The target is a CoA-binding domain-containing protein from Brettanomyces.

Target sequence: MSAIKQFFSDKTHYFVVGASTQPEKYGNKVLKWYIDHELPVTPVNPNAETKIYGLPVLESLAEALKRHFDKDHPKISVSFVTPPKVSLREIQMVADISALTEIQSLWFQPGSCDDDVINFCECFGFSKEKGNLIDGECILVEGEEGLMK

Starting minibinder: MEYREEMKRFLRERNVGEYGLEDDDFVEAALEVMRFLKELKESGEISEEEQQRLAQDFFEAYREVAAER

The predicted pose of the binder on its target:
């Protein structure tokens, strides 16, 4: 199964870290892509307004993952549209509360990770080889392929 | 020998202050420890499962050292 198809498995909830209210920014375009495809998505941005496209914005990914889940816990896949240092900090906050195991897949939009981010994630079991870490691909280009079948 | 105690010794030598994900000292220490854990795993000294456990242990080890102030 390709990494992109793994990212979009059944019963998955999505997060966009770096979501933006500004339509010209990729953080807005990526969030809108999820909405247009009727995928359950939550925007994350510590400095954004309280809502984007009517969706409540959470301050951090770690805050989102502290939530109580019912018996049918959604799988969690995360899109990052942030500079690498911000991506790293968000992932470290999740590791700090021992919740990286709740994440199925990480997708870094172009420019959203560097070697430090990748090396950190690999220590927690995320890698391109395992198909649970995506970099160098854009969801606006490749995402619909992942939704097929 | 416990690698958790080695991590704490390393963190004491760095004279870490308080626990803070924003602090440059925390970020640098985390990256150094993660590189070391990858080297241990690549050399065969620890398994991938042990690498993940130790990477997770780093956060509590850091808190313990910071609390010793």
């Amino acid at each position: 199964m390709s990494a992109i198809k793994q990212f979009f498995s059944d019963k998955t909830h999505y997060f966009v870290v770096g979501a933006s209210t500004q339509p010209e920014k990729y953080g807005n375009k990526v969030l809108k892509w999820y909405i247009d495809h009727e995928l359950p998505v939550t925007p994350v941005n510590p400095n954004a307004e309280t809502k984007i496209y009517g969706l409540p914005v959470l301050e951090s990914l770690a805050e989102a993952l502290k939530r109580h889940f019912d018996k049918d816990h959604p799988k969690i896949s995360v899109s990052f549209v942030t500079p690498p240092k911000v991506s790293l900090r968000e992932i470290q906050m999740v590791a700090d509360i021992s919740a990286l195991t709740e994440i199925q897949s990480l997708w870094f939009q172009p420019g959203s990770c560097d070697d430090d981010v990748i090396n950190f994630c690999e220590c927690f079991g995320f890698s391109k080889e395992k198909g649970n870490l995506i970099d160098g691909e854009c969801i606006l280009v490749e995402g619909e392929e992942g939704l097929m079948k | 020998m416990e690698y958790r105690e080695e991590m704490k010794r390393f963190l004491r030598e760095r004279n870490v202050g308080e626990y803070g994900l924003e602090d440059d000292d925390f970020v640098e220490a985390a990256l150094e420890v993660m590189r070391f854990l990858k080297e241990l795993k690549e050399s065969g000294e620890i398994s991938e499962e042990e690498q993940q456990r130790l990477a997770q242990d780093f956060f509590e080890a850091y808190r313990e050292v910071a609390a010793e102030r």

All structures here are computed, and every verdict on binding is a prediction drawn from the modelled interface, not a measurement.

The first round puts valine in place of the binder's Leu21, a loop residue lying against the target's Met93 and Asp96. The variant comes out far behind in the prediction. The model finds no convincing placement for it, perhaps because the shorter side chain leaves this loop poorly supported. The starting sequence remains the working design.

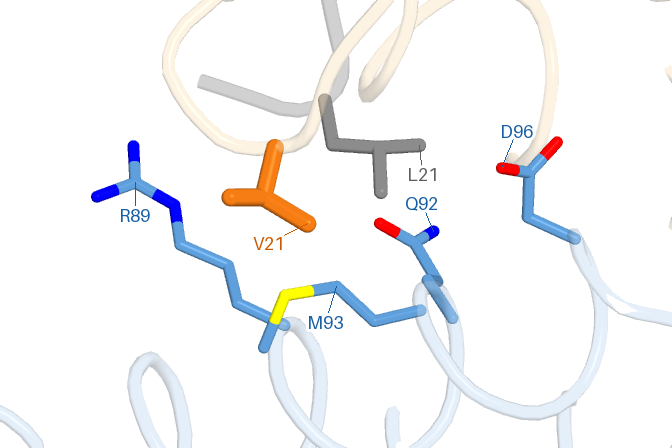
Valine in place of Leu21 near the target's Met93 and Asp96, with the old side chain gray, the new one orange and target residues blue. In every panel, a dashed line is a polar contact in that particular model; some don't hold up in repeat predictions, and the text doesn't count them.

Next comes glutamate in place of Phe59, on the binder's third helix, where the ring rests on the target's Ala95, Asp96 and Phe120. By the model, this variant is much less likely to bind. No reliable pose emerges, plausibly because a negative charge suits neither the hydrophobic patch nor the neighboring aspartate.

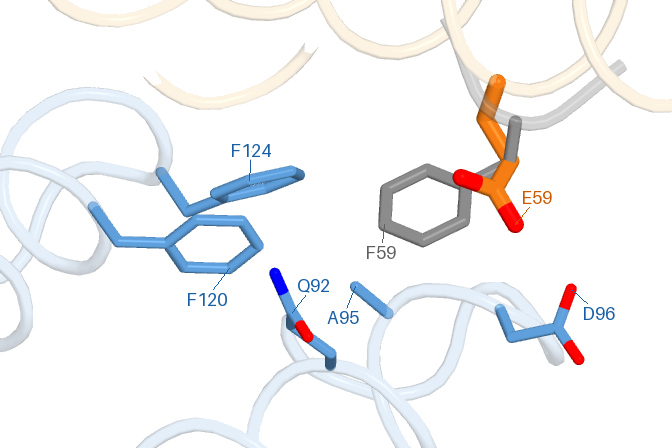
Glutamate in place of Phe59, laid onto the earlier pose near the target's Ala95, Asp96 and Phe120.

Round three tries histidine in place of the binder's Tyr19, a loop residue that touches and hydrogen-bonds to the target's Asp96. The prediction puts it far behind. Histidine holds no lasting contact, possibly for lack of reach, and a new salt bridge from the binder's Asp24 to the target's Lys85 does not compensate.

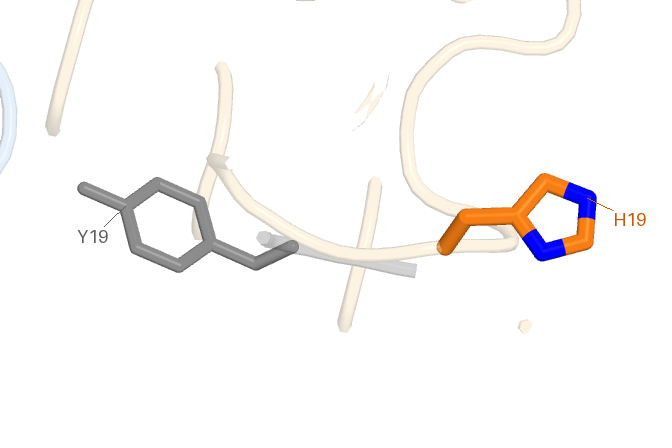
Histidine in place of Tyr19, with the old binder laid onto the new pose and no target residue close enough to draw.

Round four pairs threonine in place of Val27, on the binder's second helix, with methionine in place of Gln51, on its third. The valine only grazes the target's Leu88 and Gln92, while the glutamine lies against its Cys123. The pair comes out ahead in the prediction and enters the working design.

Threonine, similar in shape to valine, adds a hydroxyl that hydrogen-bonds to Gln92, and methionine offers Cys123 a more hydrophobic partner. Either could be responsible. The binder's Asp24 and Phe26 also engage the target's Lys85 and Gln92, respectively. The binder's Tyr19 lets go of the target's Asp96, so losing that contact cannot alone explain the histidine result.

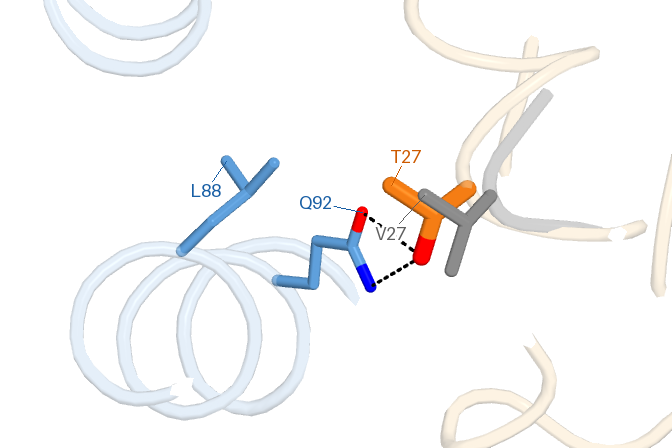
Threonine in place of Val27, beside the target's Leu88 and Gln92.

Leucine in place of Gln56 follows. This third-helix glutamine hydrogen-bonds to the target's Ala95 backbone and Ser98, and leans on Phe124. The model rates binding as much less likely. Leucine keeps only the Phe124 contact, suggesting that the amide's hydrogen bonds help secure the helix.

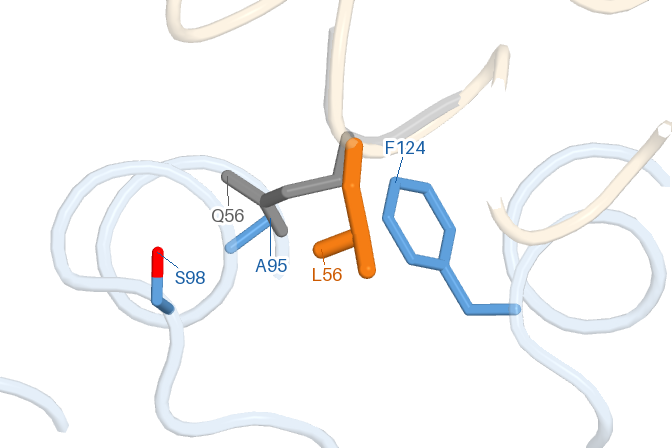
Leucine in place of Gln56, near the target's Ala95, Ser98 and Phe124.

Round six puts glutamine in place of the binder's Glu22, a loop residue that now just brushes the target's Arg89. The prediction is about level, and glutamate stays. Glutamine merely skims the target's Arg89 and Met93, so the charge here seems to contribute little.

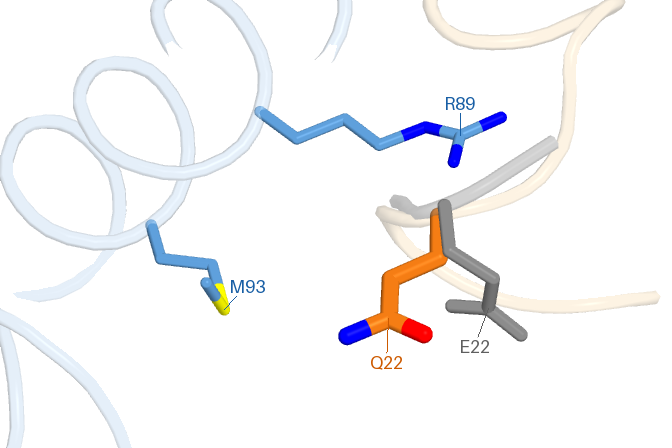
Glutamine in place of Glu22, near the target's Arg89 and Met93.

In the same binder loop, round seven tries lysine in place of Gly20, which has no persistent contact with the target. This variant is more likely to bind, by the model, and becomes the working design. Lysine makes no lasting contact either. The binder's Tyr19 returns to the target's Asp96, while its Thr27 loses the bond to Gln92. Replacing a flexible glycine may steady the loop, but the contacts do not settle the cause.

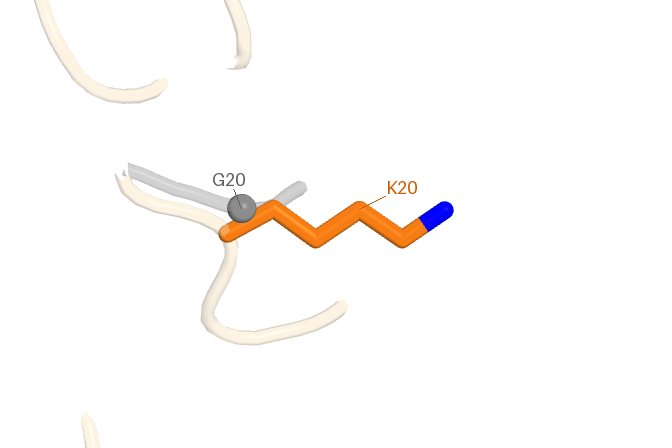
Lysine in place of Gly20, with no target residue close enough to draw.

Round eight introduces leucine in place of Ala55, where the binder's third helix meets the target's Cys123 and Phe124. It falls far behind in the prediction. The model cannot dock it with confidence, probably because a space that fits a methyl group cannot take a bulky side chain.

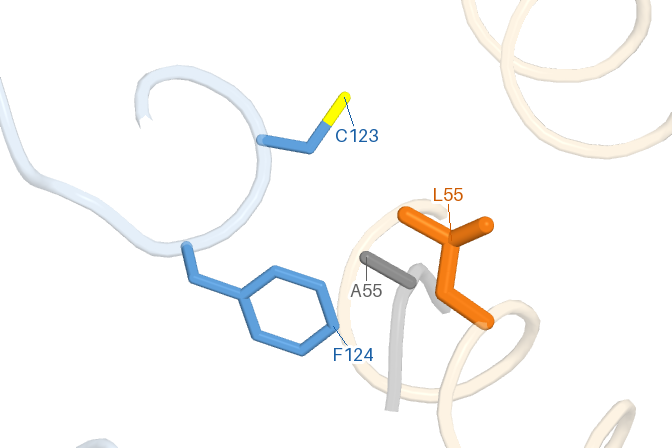
Leucine in place of Ala55, beside the target's Cys123 and Phe124.

Round nine combines tryptophan in place of the binder's Glu22 with valine in place of Phe26, on its second helix. The old residues lightly touch the target's Arg89 and Gln92, respectively. The model judges the pair less likely to bind. Tryptophan settles against Arg89, but valine has no stable contact, and the binder's Tyr19 leaves the target's Asp96. Losing the ring at position 26 may matter, though the two changes cannot be separated.

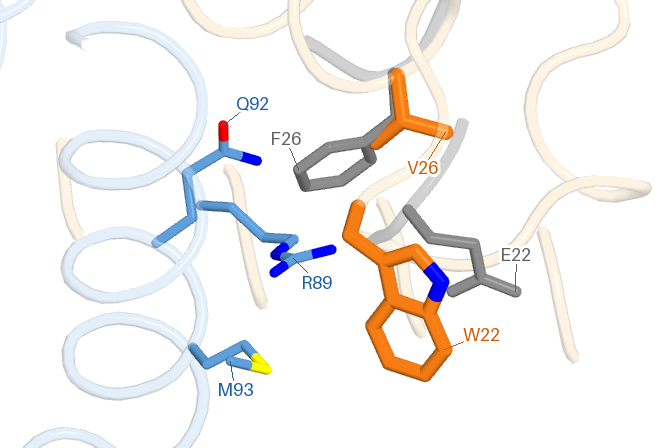
Tryptophan in place of Glu22 and valine in place of Phe26, near the target's Arg89, Gln92 and Met93.

Round ten tests leucine in place of the binder's Phe59, still resting on the target's Ala95, Asp96 and Phe120. The variant trails by a wide margin in the prediction. Leucine touches only the target's Ala95 and Phe124, and the binder's Gln56 loses its hold on Ala95 and Ser98. Taken with the glutamate result, this suggests that the site needs a broad aromatic ring, beyond hydrophobicity alone.

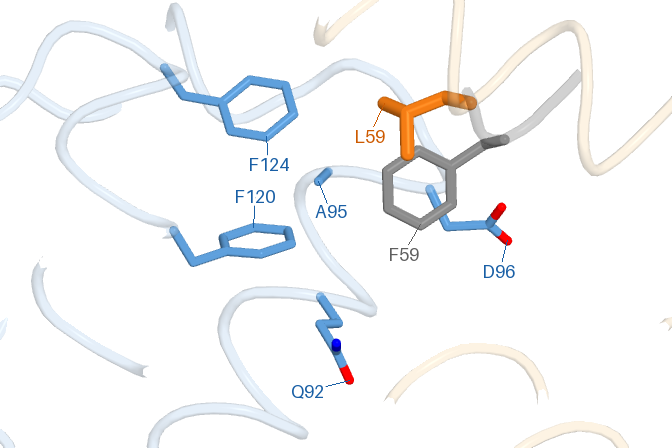
Leucine in place of Phe59, near the target's Ala95, Asp96, Phe120 and Phe124.

Next is tyrosine in place of Glu48, a third-helix residue that forms a salt bridge with the target's Lys130. Binding is about as likely as before, by the model, and the change is not kept. The ring lies against the lysine, apparently a fair exchange for the charge pair.

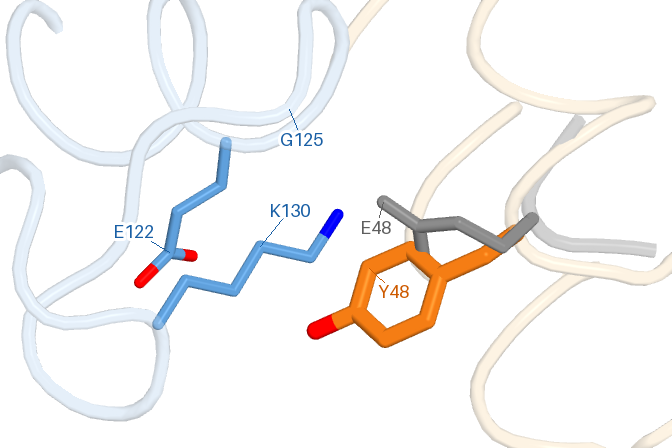
Tyrosine in place of Glu48, near the target's Glu122, Gly125 and Lys130.

Round twelve puts histidine in place of Arg63, further along that helix, where arginine makes a salt bridge and a hydrogen bond with the target's Asp96. The prediction hardly moves, so arginine stays. Histidine still hydrogen-bonds to Asp96, which may suffice, and the binder's Thr27 gains contacts with the target's Leu88 and Gln92 as its Tyr19 disengages.

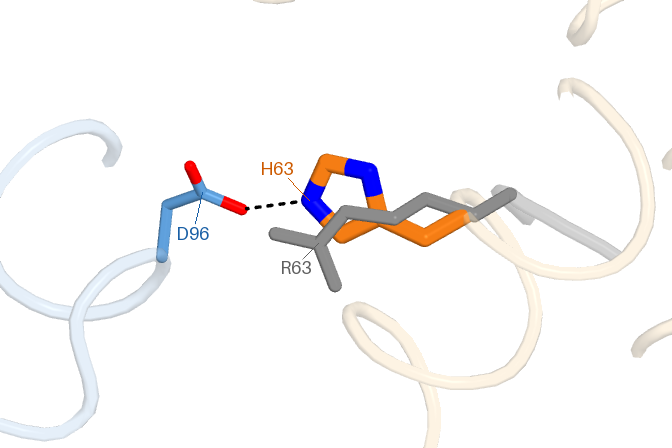
Histidine in place of Arg63, beside the target's Asp96.

Round thirteen returns to valine in place of the binder's Leu21, which still lies on the target's Met93 and Asp96. The variant comes out ahead in the prediction and is adopted as the working design.

Valine sits against the target's Gln92 and Asp96, and its backbone hydrogen-bonds to Gln92. The binder's Thr27 also binds Gln92 in the model, and its Asp24 pairs with the target's Arg89. Since the first round, the binder has acquired Lys20, Thr27 and Met51. These may let the smaller side chain draw the loop toward Gln92, showing how a change can depend on its surroundings.

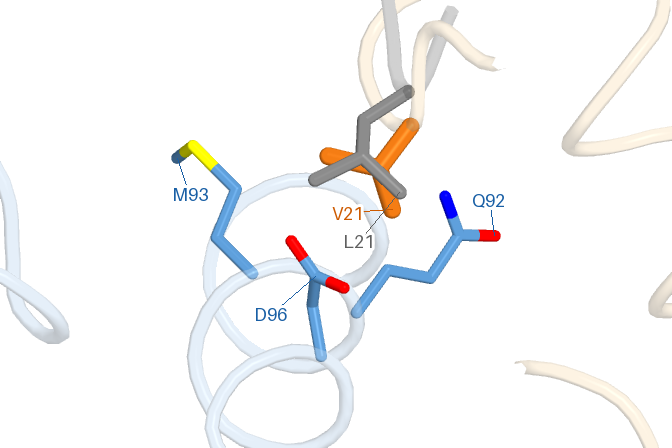
Valine in place of Leu21, near the target's Gln92, Met93 and Asp96.

Round fourteen joins leucine in place of the binder's Ala55 with phenylalanine in place of its Gln56. Alanine touches the target's Cys123 and Phe124, while glutamine hydrogen-bonds to the Ala95 backbone and touches Ser98 and Phe124. By the model, binding becomes much less likely. No trustworthy pose results, as with Leu55 alone, so little can be inferred about the phenylalanine.

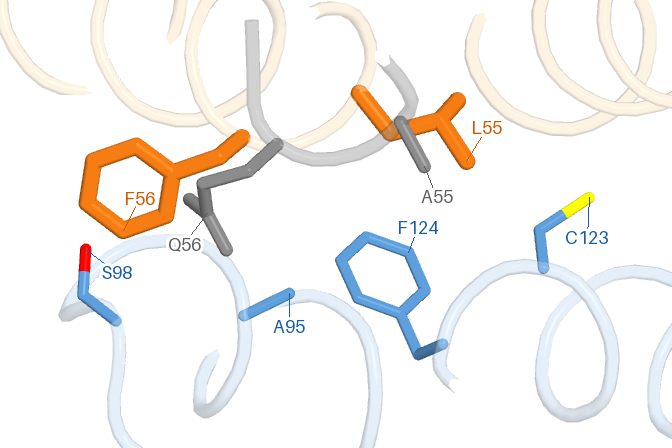
Leucine in place of Ala55 and phenylalanine in place of Gln56, laid onto the earlier pose near the target's Ala95, Ser98, Cys123 and Phe124.

Glutamine in place of the binder's Phe26 comes next, at a position now pressed against the target's Gln92. The prediction leaves it far behind. Glutamine only grazes the target's Gln92 and Asp96, and the binder's Tyr19 and Val21 lose their hydrogen bonds. Tyr19 also disengaged in the variant with valine here, so the ring may brace the adjoining loop.

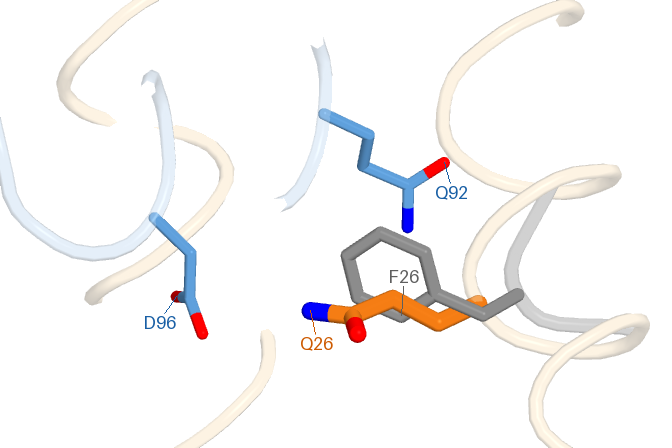
Glutamine in place of Phe26, near the target's Gln92 and Asp96.

Round sixteen tries tryptophan in place of the binder's Gln56, with its bond to the target's Ala95 backbone and contacts with Ser98 and Phe124. This variant comes out behind in the prediction. Tryptophan spreads over the target's Ala95, Ser98, Leu100 and Phe124 but, like leucine, misses the backbone bond. Extra surface apparently cannot replace it.

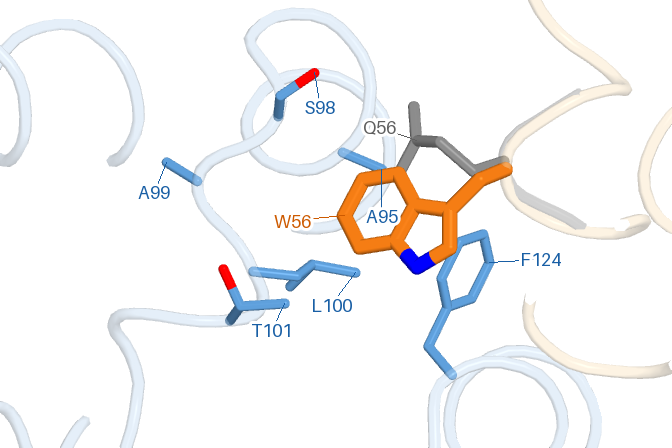
Tryptophan in place of Gln56, near the target's Ala95, Ser98, Leu100 and Phe124.

The best design is that of round thirteen, carrying Lys20, Val21, Thr27 and Met51. It comes out far ahead of the start in the prediction, with a confidently modelled interface.

Final sequence: MEYREEMKRFLRERNVGEYKVEDDDFTEAALEVMRFLKELKESGEISEEEMQRLAQDFFEAYREVAAER

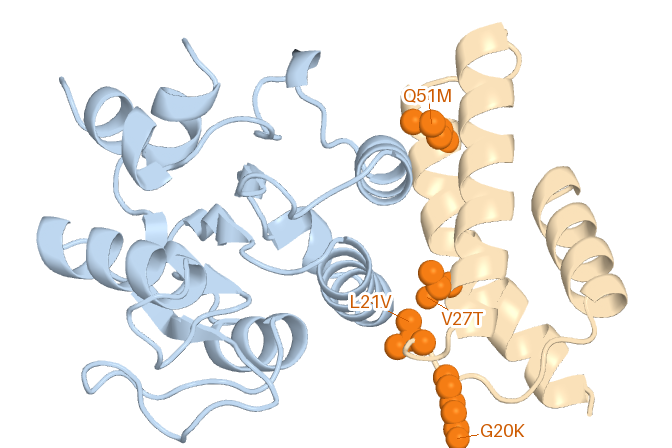
The final complex, with the target pale blue, the binder pale orange and the side chains that differ from the start as orange spheres.

Against this target, the predictions favor a third helix with small Ala55 against the target's Cys123 and Phe124, Gln56 hydrogen-bonding to its Ala95 backbone, and aromatic Phe59 over its Ala95 and Asp96. Around the target's Gln92 and Asp96, they favor the binder's Tyr19, Phe26 and lysine over glycine at position 20. Thr27 and Met51 are supported only as a pair, and Val21 only with those two and Lys20 present.

Binder positions 22, 48 and 63 tolerate the single changes tried. Its hydrophobic Leu31 and Met34 and charged Arg35 and Lys38 also line the interface but are untested. The predictions argue against bulk at position 55, trading the amide at 56 for hydrophobic surface, replacing tyrosine at 19 with histidine, and giving up the rings at 26 and 59.